# Side-chain preferences of a nanobody against aspartate 1-decarboxylase

A lone aspartate on a surface loop is the only acidic residue in this site on bacterial aspartate 1-decarboxylase. Around it lie prolines, glycines, other nonpolar residues and a few polar ones, including two arginines. All structures and binding changes described here are computational predictions, not experimental observations.

Target sequence: MLRCFLRAKIHRAMLTGADRDYIGSISIDPALLRAADIAPFEQVDVYNVDNGERLTTYAIEGKPGEICLNGAAACKGEPGQRVIIAAYAYLTPEDVPALAPRVVICGPGNVMIAPQ

Starting nanobody: EVQLVESGGGLVQPGGSLRLSCAASGFSSFSDADIGWVRRAPGKGEELVAYIRISNGITDYADSVKGRFTISADISKNTAYLQMNSLRVEDTAVYYCAKTDDDSGATFAHWGQGTLVTVSS

This is the structural model for those sequences.
Amino acid sequence: MLRCFLRAKIHRAMLTGADRDYIGSISIDPALLRAADIAPFEQVDVYNVDNGERLTTYAIEGKPGEICLNGAAACKGEPGQRVIIAAYAYLTPEDVPALAPRVVICGPGNVMIAPQ
Amino acid sequence: EVQLVESGGGLVQPGGSLRLSCAASGFSSFSDADIGWVRRAPGKGEELVAYIRISNGITDYADSVKGRFTISADISKNTAYLQMNSLRVEDTAVYYCAKTDDDSGATFAHWGQGTLVTVSS
């Protein structure tokens, strides 16, 4: 039996853009991806804290400082709004004890800050 | 090498104002820099209070200072500023200017030495 668990979260990232004319995805700063251990093309859920919208998409590597909703996802947010980006894993019972969710906290400007 | 030098700290009464400066040198283009102000209060951790992306003027603030602090930059002087209004005792801290990594906007790579701001009646 596989059970679904939170594997990674980028918390309260500020959207820097929305691009309706690009292929559907979310562009994410490379250091945020590495800190959360989220790979390009990995499925993520995006929760918009400011408007309550939720979507599923995949991550791609963005420009430095970038968090951009692309394609149809661009209808779910605007620059300046805050989002939670979550990745999930399906785990066997044997892998559950080793789960250590990666939580990345964004401060102003999407600079990573220490958890409080 | 990147160098950041803060100035403008001092003693001020509650409700007062100060303007901090961060003179920057040693990077290829100040206009492409991302600059933040980080404070460390006695007995507390670091708090990033203000951020500016100089290339497009986008700013962001911690909730604790929103509406009271304003970050700005003067490209001709390679200098960033933090205007601090309506100061409170809890704003007492050492304030550091910091520049993000050239390869990422999510981490600070360069730090100044800090300037002390004391808010006391």
């Amino acid at each position: 039996m596989l059970r679904c668990f939170l594997r990674a979260k980028i918390h309260r990232a500020m959207l820097t853009g929305a691009d309706r004319d690009y292929i559907g995805s979310i562009s994410i700063d490379p250091a945020l991806l590495r800190a959360a251990d989220i790979a390009p093309f990995e499925q993520v859920d995006v929760y918009n804290v400011d408007n309550g919208e939720r979507l599923t998409t995949y991550a791609i590597e963005g420009k430095p400082g970038e968090i951009c909703l692309n394609g149809a996802a661009a209808c779910k947010g605007e620059p300046g709004q805050r989002v939670i980006i979550a990745a999930y894993a399906y785990l066997t019972p044997e892998d559950v004890p080793a789960l250590a969710p990666r939580v990345v906290i964004c401060g102003p400007g999407n600079v990573m800050i220490a958890p409080q | 090498e990147v160098q950041l030098v803060e100035s403008g700290g001092g003693l001020v009464q509650p409700g007062g104002s100060l303007r901090l400066s961060c003179a920057a040198s040693g990077f290829s283009s100040f206009s492409d820099a991302d600059i933040g102000w980080v404070r460390r209060a006695p007995g507390k951790g670091e708090e990033l209070v203000a951020y500016i992306r100089i290339s497009n003027g986008i700013t962001d603030y911690a909730d604790s200072v929103k509406g009271r602090f304003t970050i700005s930059a003067d490209i001709s002087k390679n200098t960033a500023y933090l205007q601090m209004n309506s100061l409170r005792v809890e704003d007492t801290a050492v304030y550091y200017c910091a520049k993000t990594d050239d390869d990422s906007g999510a981490t600070f790579a360069h730090w100044g030495q800090g300037t002390l701001v004391t808010v006391s009646s």

Numbering is sequential along each chain and follows no antibody scheme. At the start, the binder's framework residue L48 rests on target P108 and V111. In CDR2, Y51 meets target P108 and G109, and D60 forms a salt bridge with target R82. In CDR3, S104 and G105 hydrogen-bond to target D29. Each design is made from, and compared with, the best so far, called the working design.

## CDR2 and CDR3 around target G65 and V111

The first design combines R53F and F108L. Binder R53, in CDR2, grazes target P64 and G65, while F108, in CDR3, rests on target V111. With these mutations, predicted binding improves, and both enter the working design. F53 lies against target G65 and G109, and L108 keeps the V111 contact, although binder S104 loses its hydrogen bond to target D29. Glycines leave backbone exposed, which may suit a flat ring, but the two contributions are not separated here.

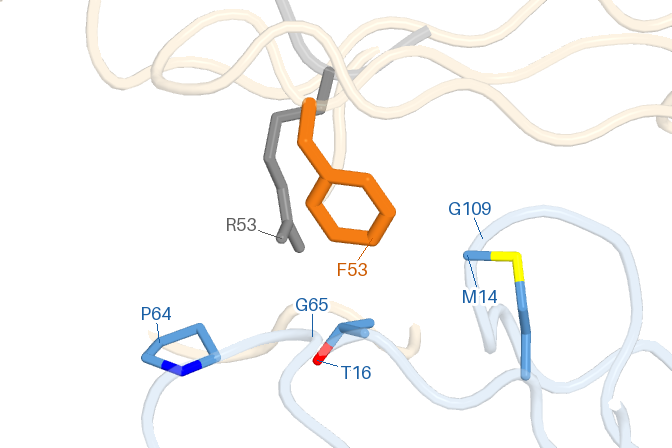
R53F near target T16, P64, G65 and G109, with the old side chain gray, the new one orange and target residues blue. Dashes in these pictures mark polar contacts in a single prediction; the text goes by what most predictions agree on, which may be fewer bonds.

S104Y and A106W enlarge two CDR3 residues. S104 lightly touches target D29, A31 and P64, while A106 sits against target L32 and M112 and makes a backbone hydrogen bond with the latter. This binder is predicted to underperform the working design. Y104 finds no stable contact, and W106 lies instead against target D29, P64, G65, N110 and V111, bonding to the G109 backbone. Binder D102 gains contact with target P64, but G105 loses its bond to target D29. The added packing apparently fails to replace the lost backbone bonds.

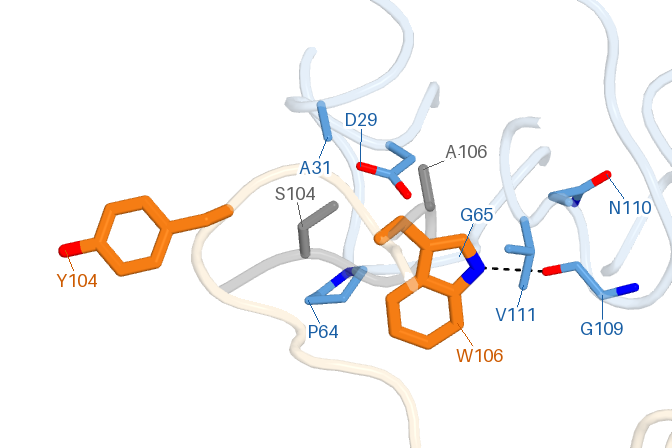
A106W and S104Y with target D29, A31, P64, G65 and V111.

T107V replaces a hydroxyl with a methyl on a CDR3 residue that only brushes target M112. According to the model, it likely has little effect on binding, and it is not kept. V107 is equally peripheral, which may explain the tolerance. Binder S104 regains its bond to target D29 without evident benefit.

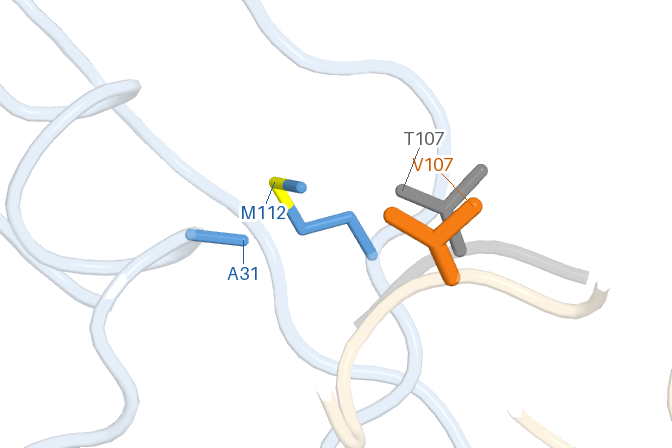
T107V beside target A31 and M112.

F53M and L108V alter the binder's contacts with target G65 and G109 and with target V111, respectively. The pair severely compromises predicted affinity. The variant cannot be placed reliably on the target, so its contacts are unknown. Loss of the ring, the shorter reach of valine, or both may be responsible.

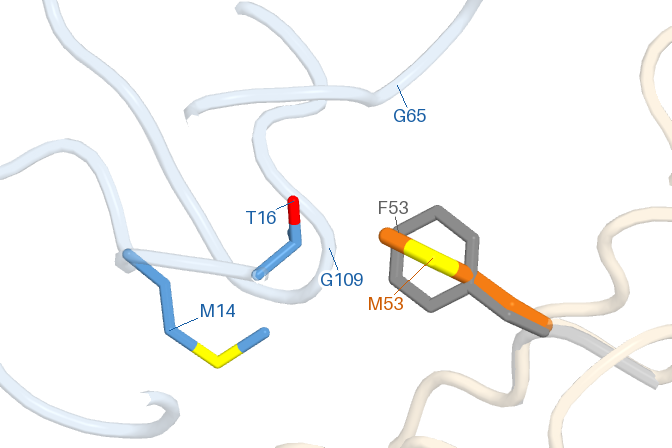
F53M overlaid on the earlier design's pose, with target M14, T16, G65 and G109.

L108N puts an amide in place of the binder leucine that meets target V111. The variant's modelled engagement with the target fades sharply, and no dependable binding arrangement emerges. Asparagine is close to leucine in shape, which suggests that this contact needs a nonpolar side chain.

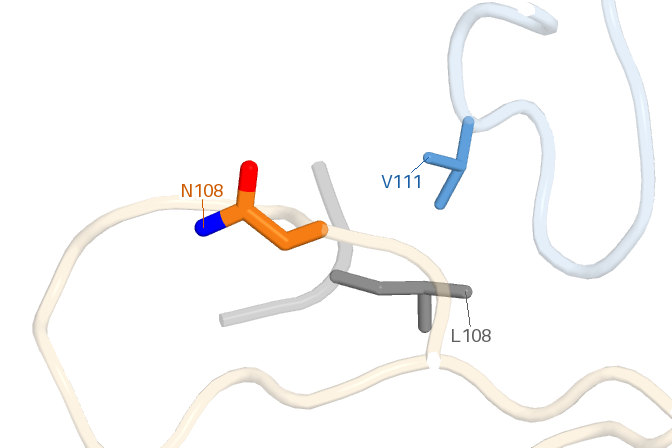
L108N next to target V111.

S104H and G105F change neighboring CDR3 residues: S104 skims target D29, A31 and P64, and the G105 backbone bonds to D29. Predicted binding suffers. H104 only grazes target A31 and R34, while F105 leans on target P64 and G65 without the D29 bond. That bond may depend on a conformation that glycine adopts easily, though either mutation could carry the cost.

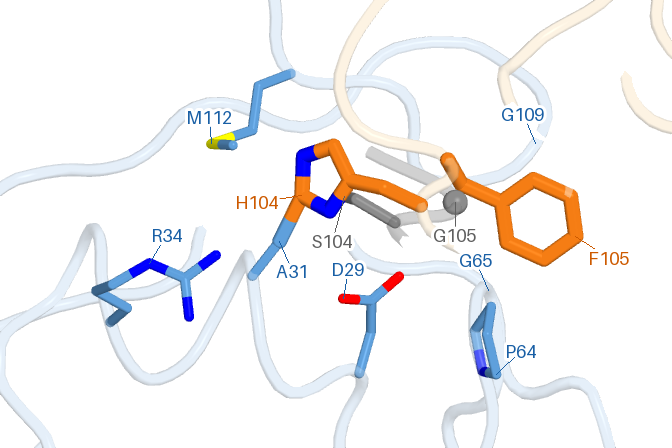
G105F and S104H with target D29, A31, R34, P64 and G65.

L108T shortens the binder side chain facing target V111 and adds a hydroxyl. This binder is predicted to fall far below the working design. Its placement is too uncertain to assign contacts, but the result again suggests that a small or polar residue cannot cover V111 adequately.

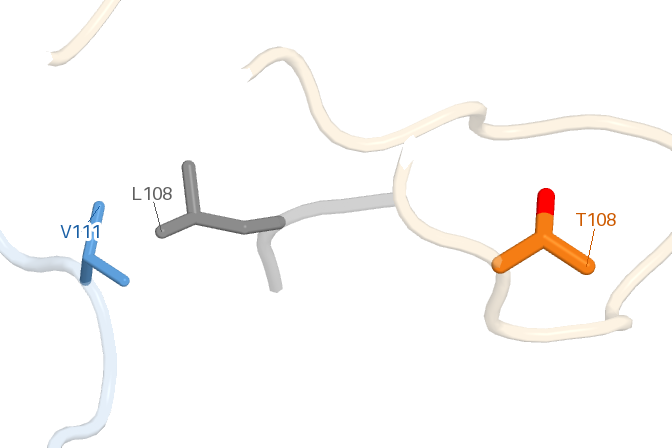
L108T overlaid on the earlier design's pose, beside target V111.

## CDR1 and its neighbors near target P64

D34N removes a negative charge from a binder CDR1 residue that has no stable target contact. The model indicates that it likely enhances binding, and it joins R53F and F108L in the working design. N34 only brushes target P64, too little to explain the gain. A neutral amide may be cheaper than a carboxylate to shield from water near the interface.

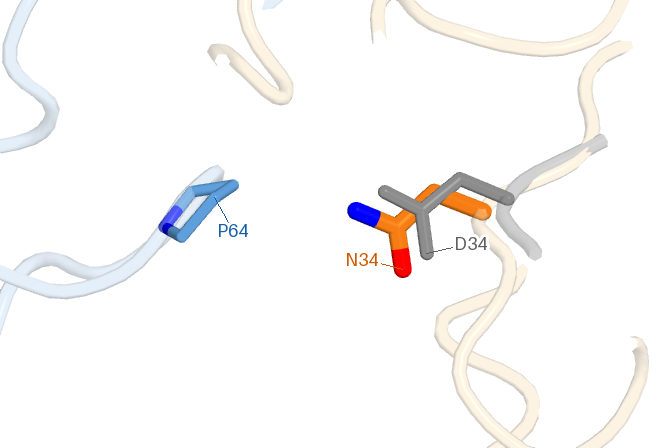
D34N near target P64.

The next design pairs Y51S in CDR2 with D103W in CDR3. Y51 covers target P108, G109 and V111, whereas D103 scarcely reaches target P30 and P64. The mutations reduce computed affinity. S51 bonds to the target G109 backbone, W103 meets target A31 and M112, and the nanobody shifts. Binder N34 and N56 gain bonds to the backbones of target P64 and T16, and binder I58 reaches target P79. However, binder G105 and A106 lose their bonds to target D29 and M112, along with the packing on target L32. These losses probably outweigh the gains, but neither mutation can be singled out.

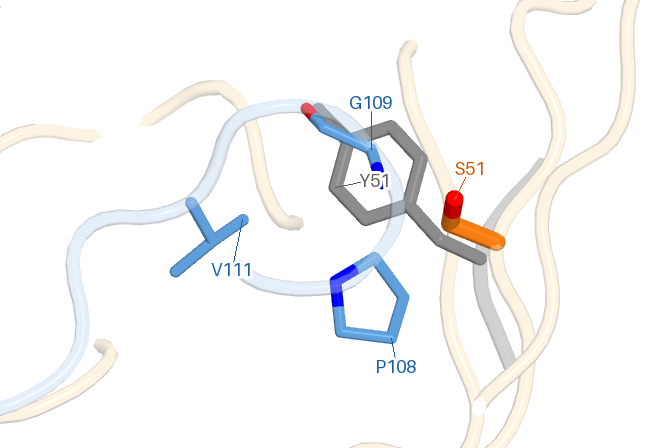
Y51S with target P108, G109 and V111.

I54T and G105A change a CDR2 residue with no lasting target contact and the CDR3 glycine that bonds to target D29. Engagement with the target likely weakens in the model. T54 still makes no stable contact, while A105 touches target P64 and loses the D29 bond. Even a methyl may disturb this loop, although T54 could also act through the structure of CDR2.

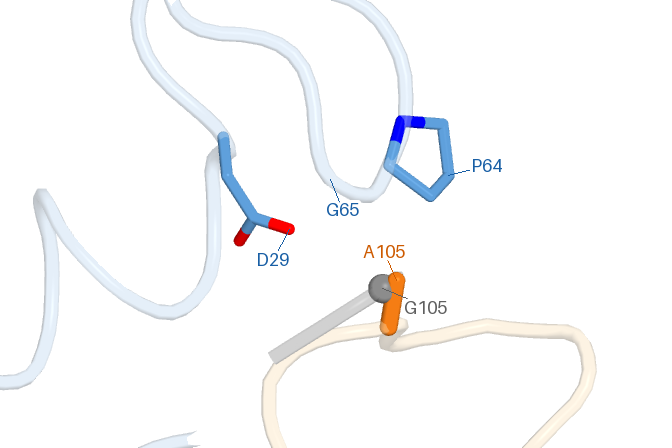
G105A among target D29, P64 and G65.

## The surface around target G109

F53L removes the binder ring that now spans target T16, G65 and G109. With leucine here, predicted binding declines. L53 retains only the T16 contact. This single mutation supports the inference that a broad aromatic face covers the two glycines better than a branched chain does.

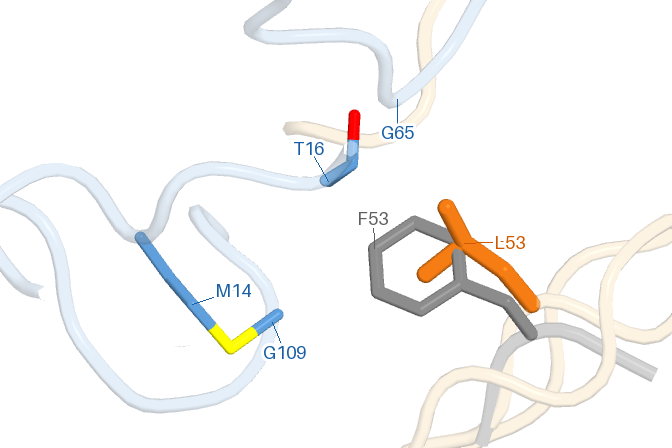
F53L with target M14, T16, G65 and G109.

T59E adds a charge where CDR2 grazes target M14, and L108F restores the starting residue where leucine meets target V111. The resulting binder is expected to trail the working design. E59 remains marginal and F108 still rests on V111, so the contacts do not explain the decline. Leucine may fit better, or the added charge may be costly.

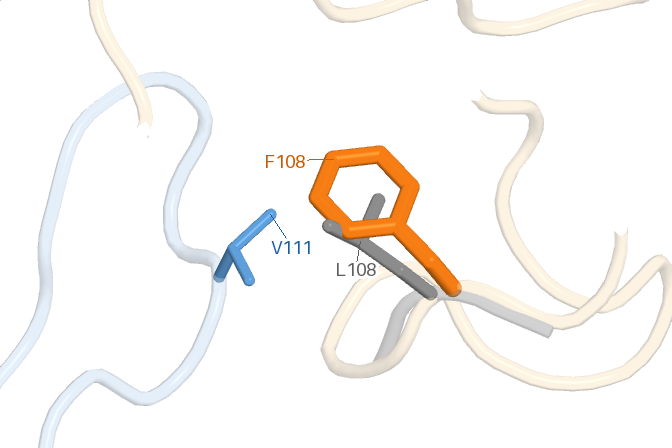
L108F beside target V111.

Y51V trims the binder side chain lying over target P108, G109 and V111. By the model's account, binding likely stays about the same, and the working design keeps tyrosine. V51 gives up the V111 contact but holds the other two, suggesting that a modest nonpolar side chain suffices.

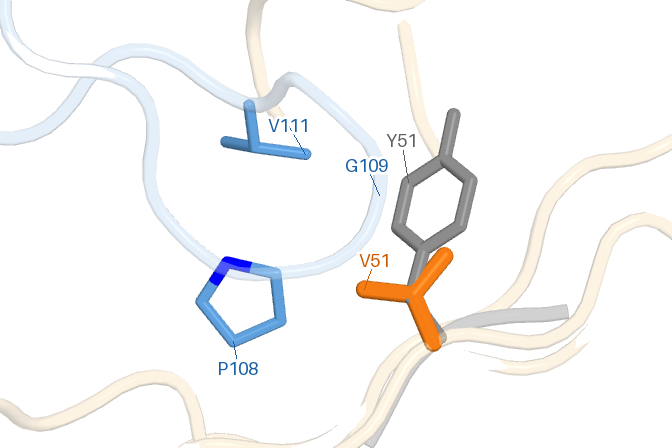
Y51V against target P108, G109 and V111.

## CDR3 beside target D29

S104V replaces a binder serine that, in the current working design, hydrogen-bonds to target D29. The mutation lowers predicted affinity. V104 only skims target D29 and A31, and binder G105 also loses its D29 bond. Branching next to the backbone may distort the loop while adding little packing.

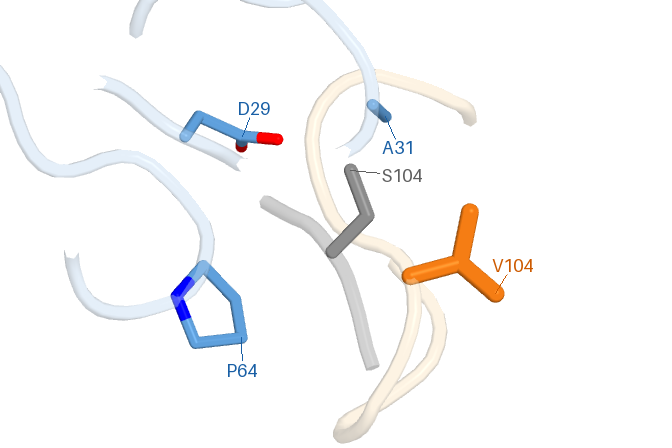
S104V with target D29, A31 and P64.

S104T keeps a hydroxyl at the same D29-bonding position and adds a methyl. The variant's computed engagement likely fades. T104 makes only glancing contact with target D29, A31 and R34, and the hydrogen bond is absent. Threonine shares valine's branching, which points to shape as the difficulty.

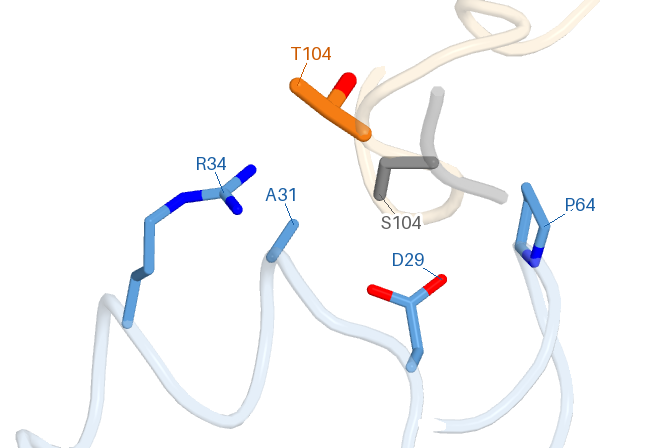
S104T near target D29, A31, R34 and P64.

Y51L and S104M replace the binder tyrosine on target P108, G109 and V111 and the serine bonded to target D29. With this pair, predicted binding improves, and both are kept. L51 holds target P108 and G109, M104 lies along target P30 and A31, and the binder A106 backbone gains a bond to target D29. Unbranched methionine may reach this helix without disturbing the loop, but neither mutation is tested alone.

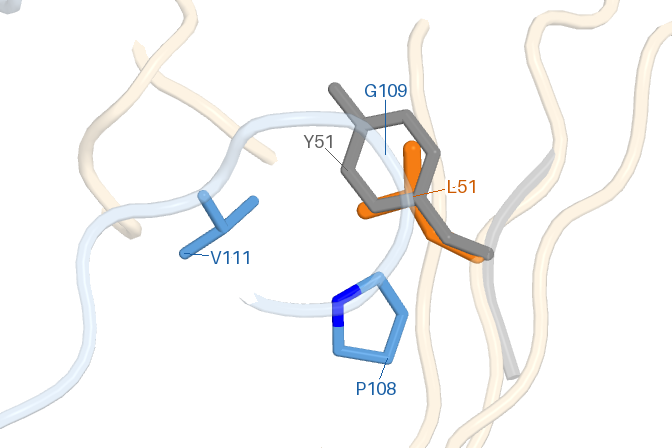
Y51L with target P108, G109 and V111.

## The interface as a whole

The best design carries D34N, Y51L, R53F, S104M and F108L. It is predicted to bind far better than the starting nanobody, and its interface is modelled with confidence.

Final sequence: EVQLVESGGGLVQPGGSLRLSCAASGFSSFSDANIGWVRRAPGKGEELVALIFISNGITDYADSVKGRFTISADISKNTAYLQMNSLRVEDTAVYYCAKTDDDMGATLAHWGQGTLVTVSS

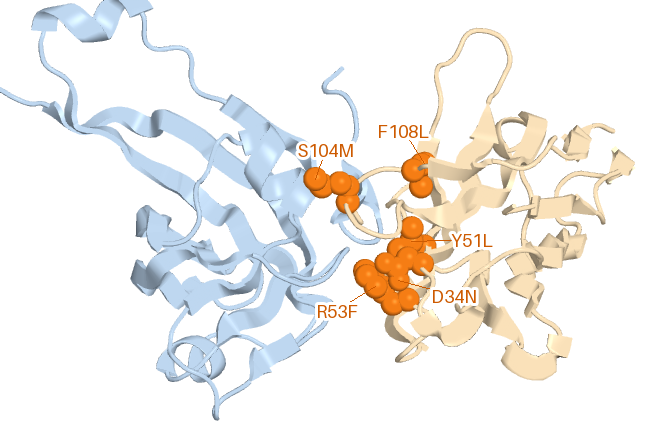
The final complex, with the target pale blue, the binder pale orange and side chains that differ from the start as orange spheres.

The predictions favor nonpolar cover for the target's prolines, glycines and valine. On the binder, this means phenylalanine at 53 across target T16, G65 and G109, leucine at 108 against target V111, and a hydrophobic residue at 51, not necessarily aromatic, on target P108. Binder L48, I58 and D60 also carry contacts, including the D60 salt bridge to target R82, but are never varied. Nor is binder K66, whose positive charge lies close to that arginine.

In CDR3, the predictions favor small G105 and A106, whose backbones bond to target D29 and M112, with methionine at 104 when paired with L51. In CDR1, they prefer neutral asparagine to aspartate at 34. They argue against valine or threonine at binder position 104, against added bulk that displaces the CDR3 backbone bonds and, most strongly, against short or polar side chains at binder position 108.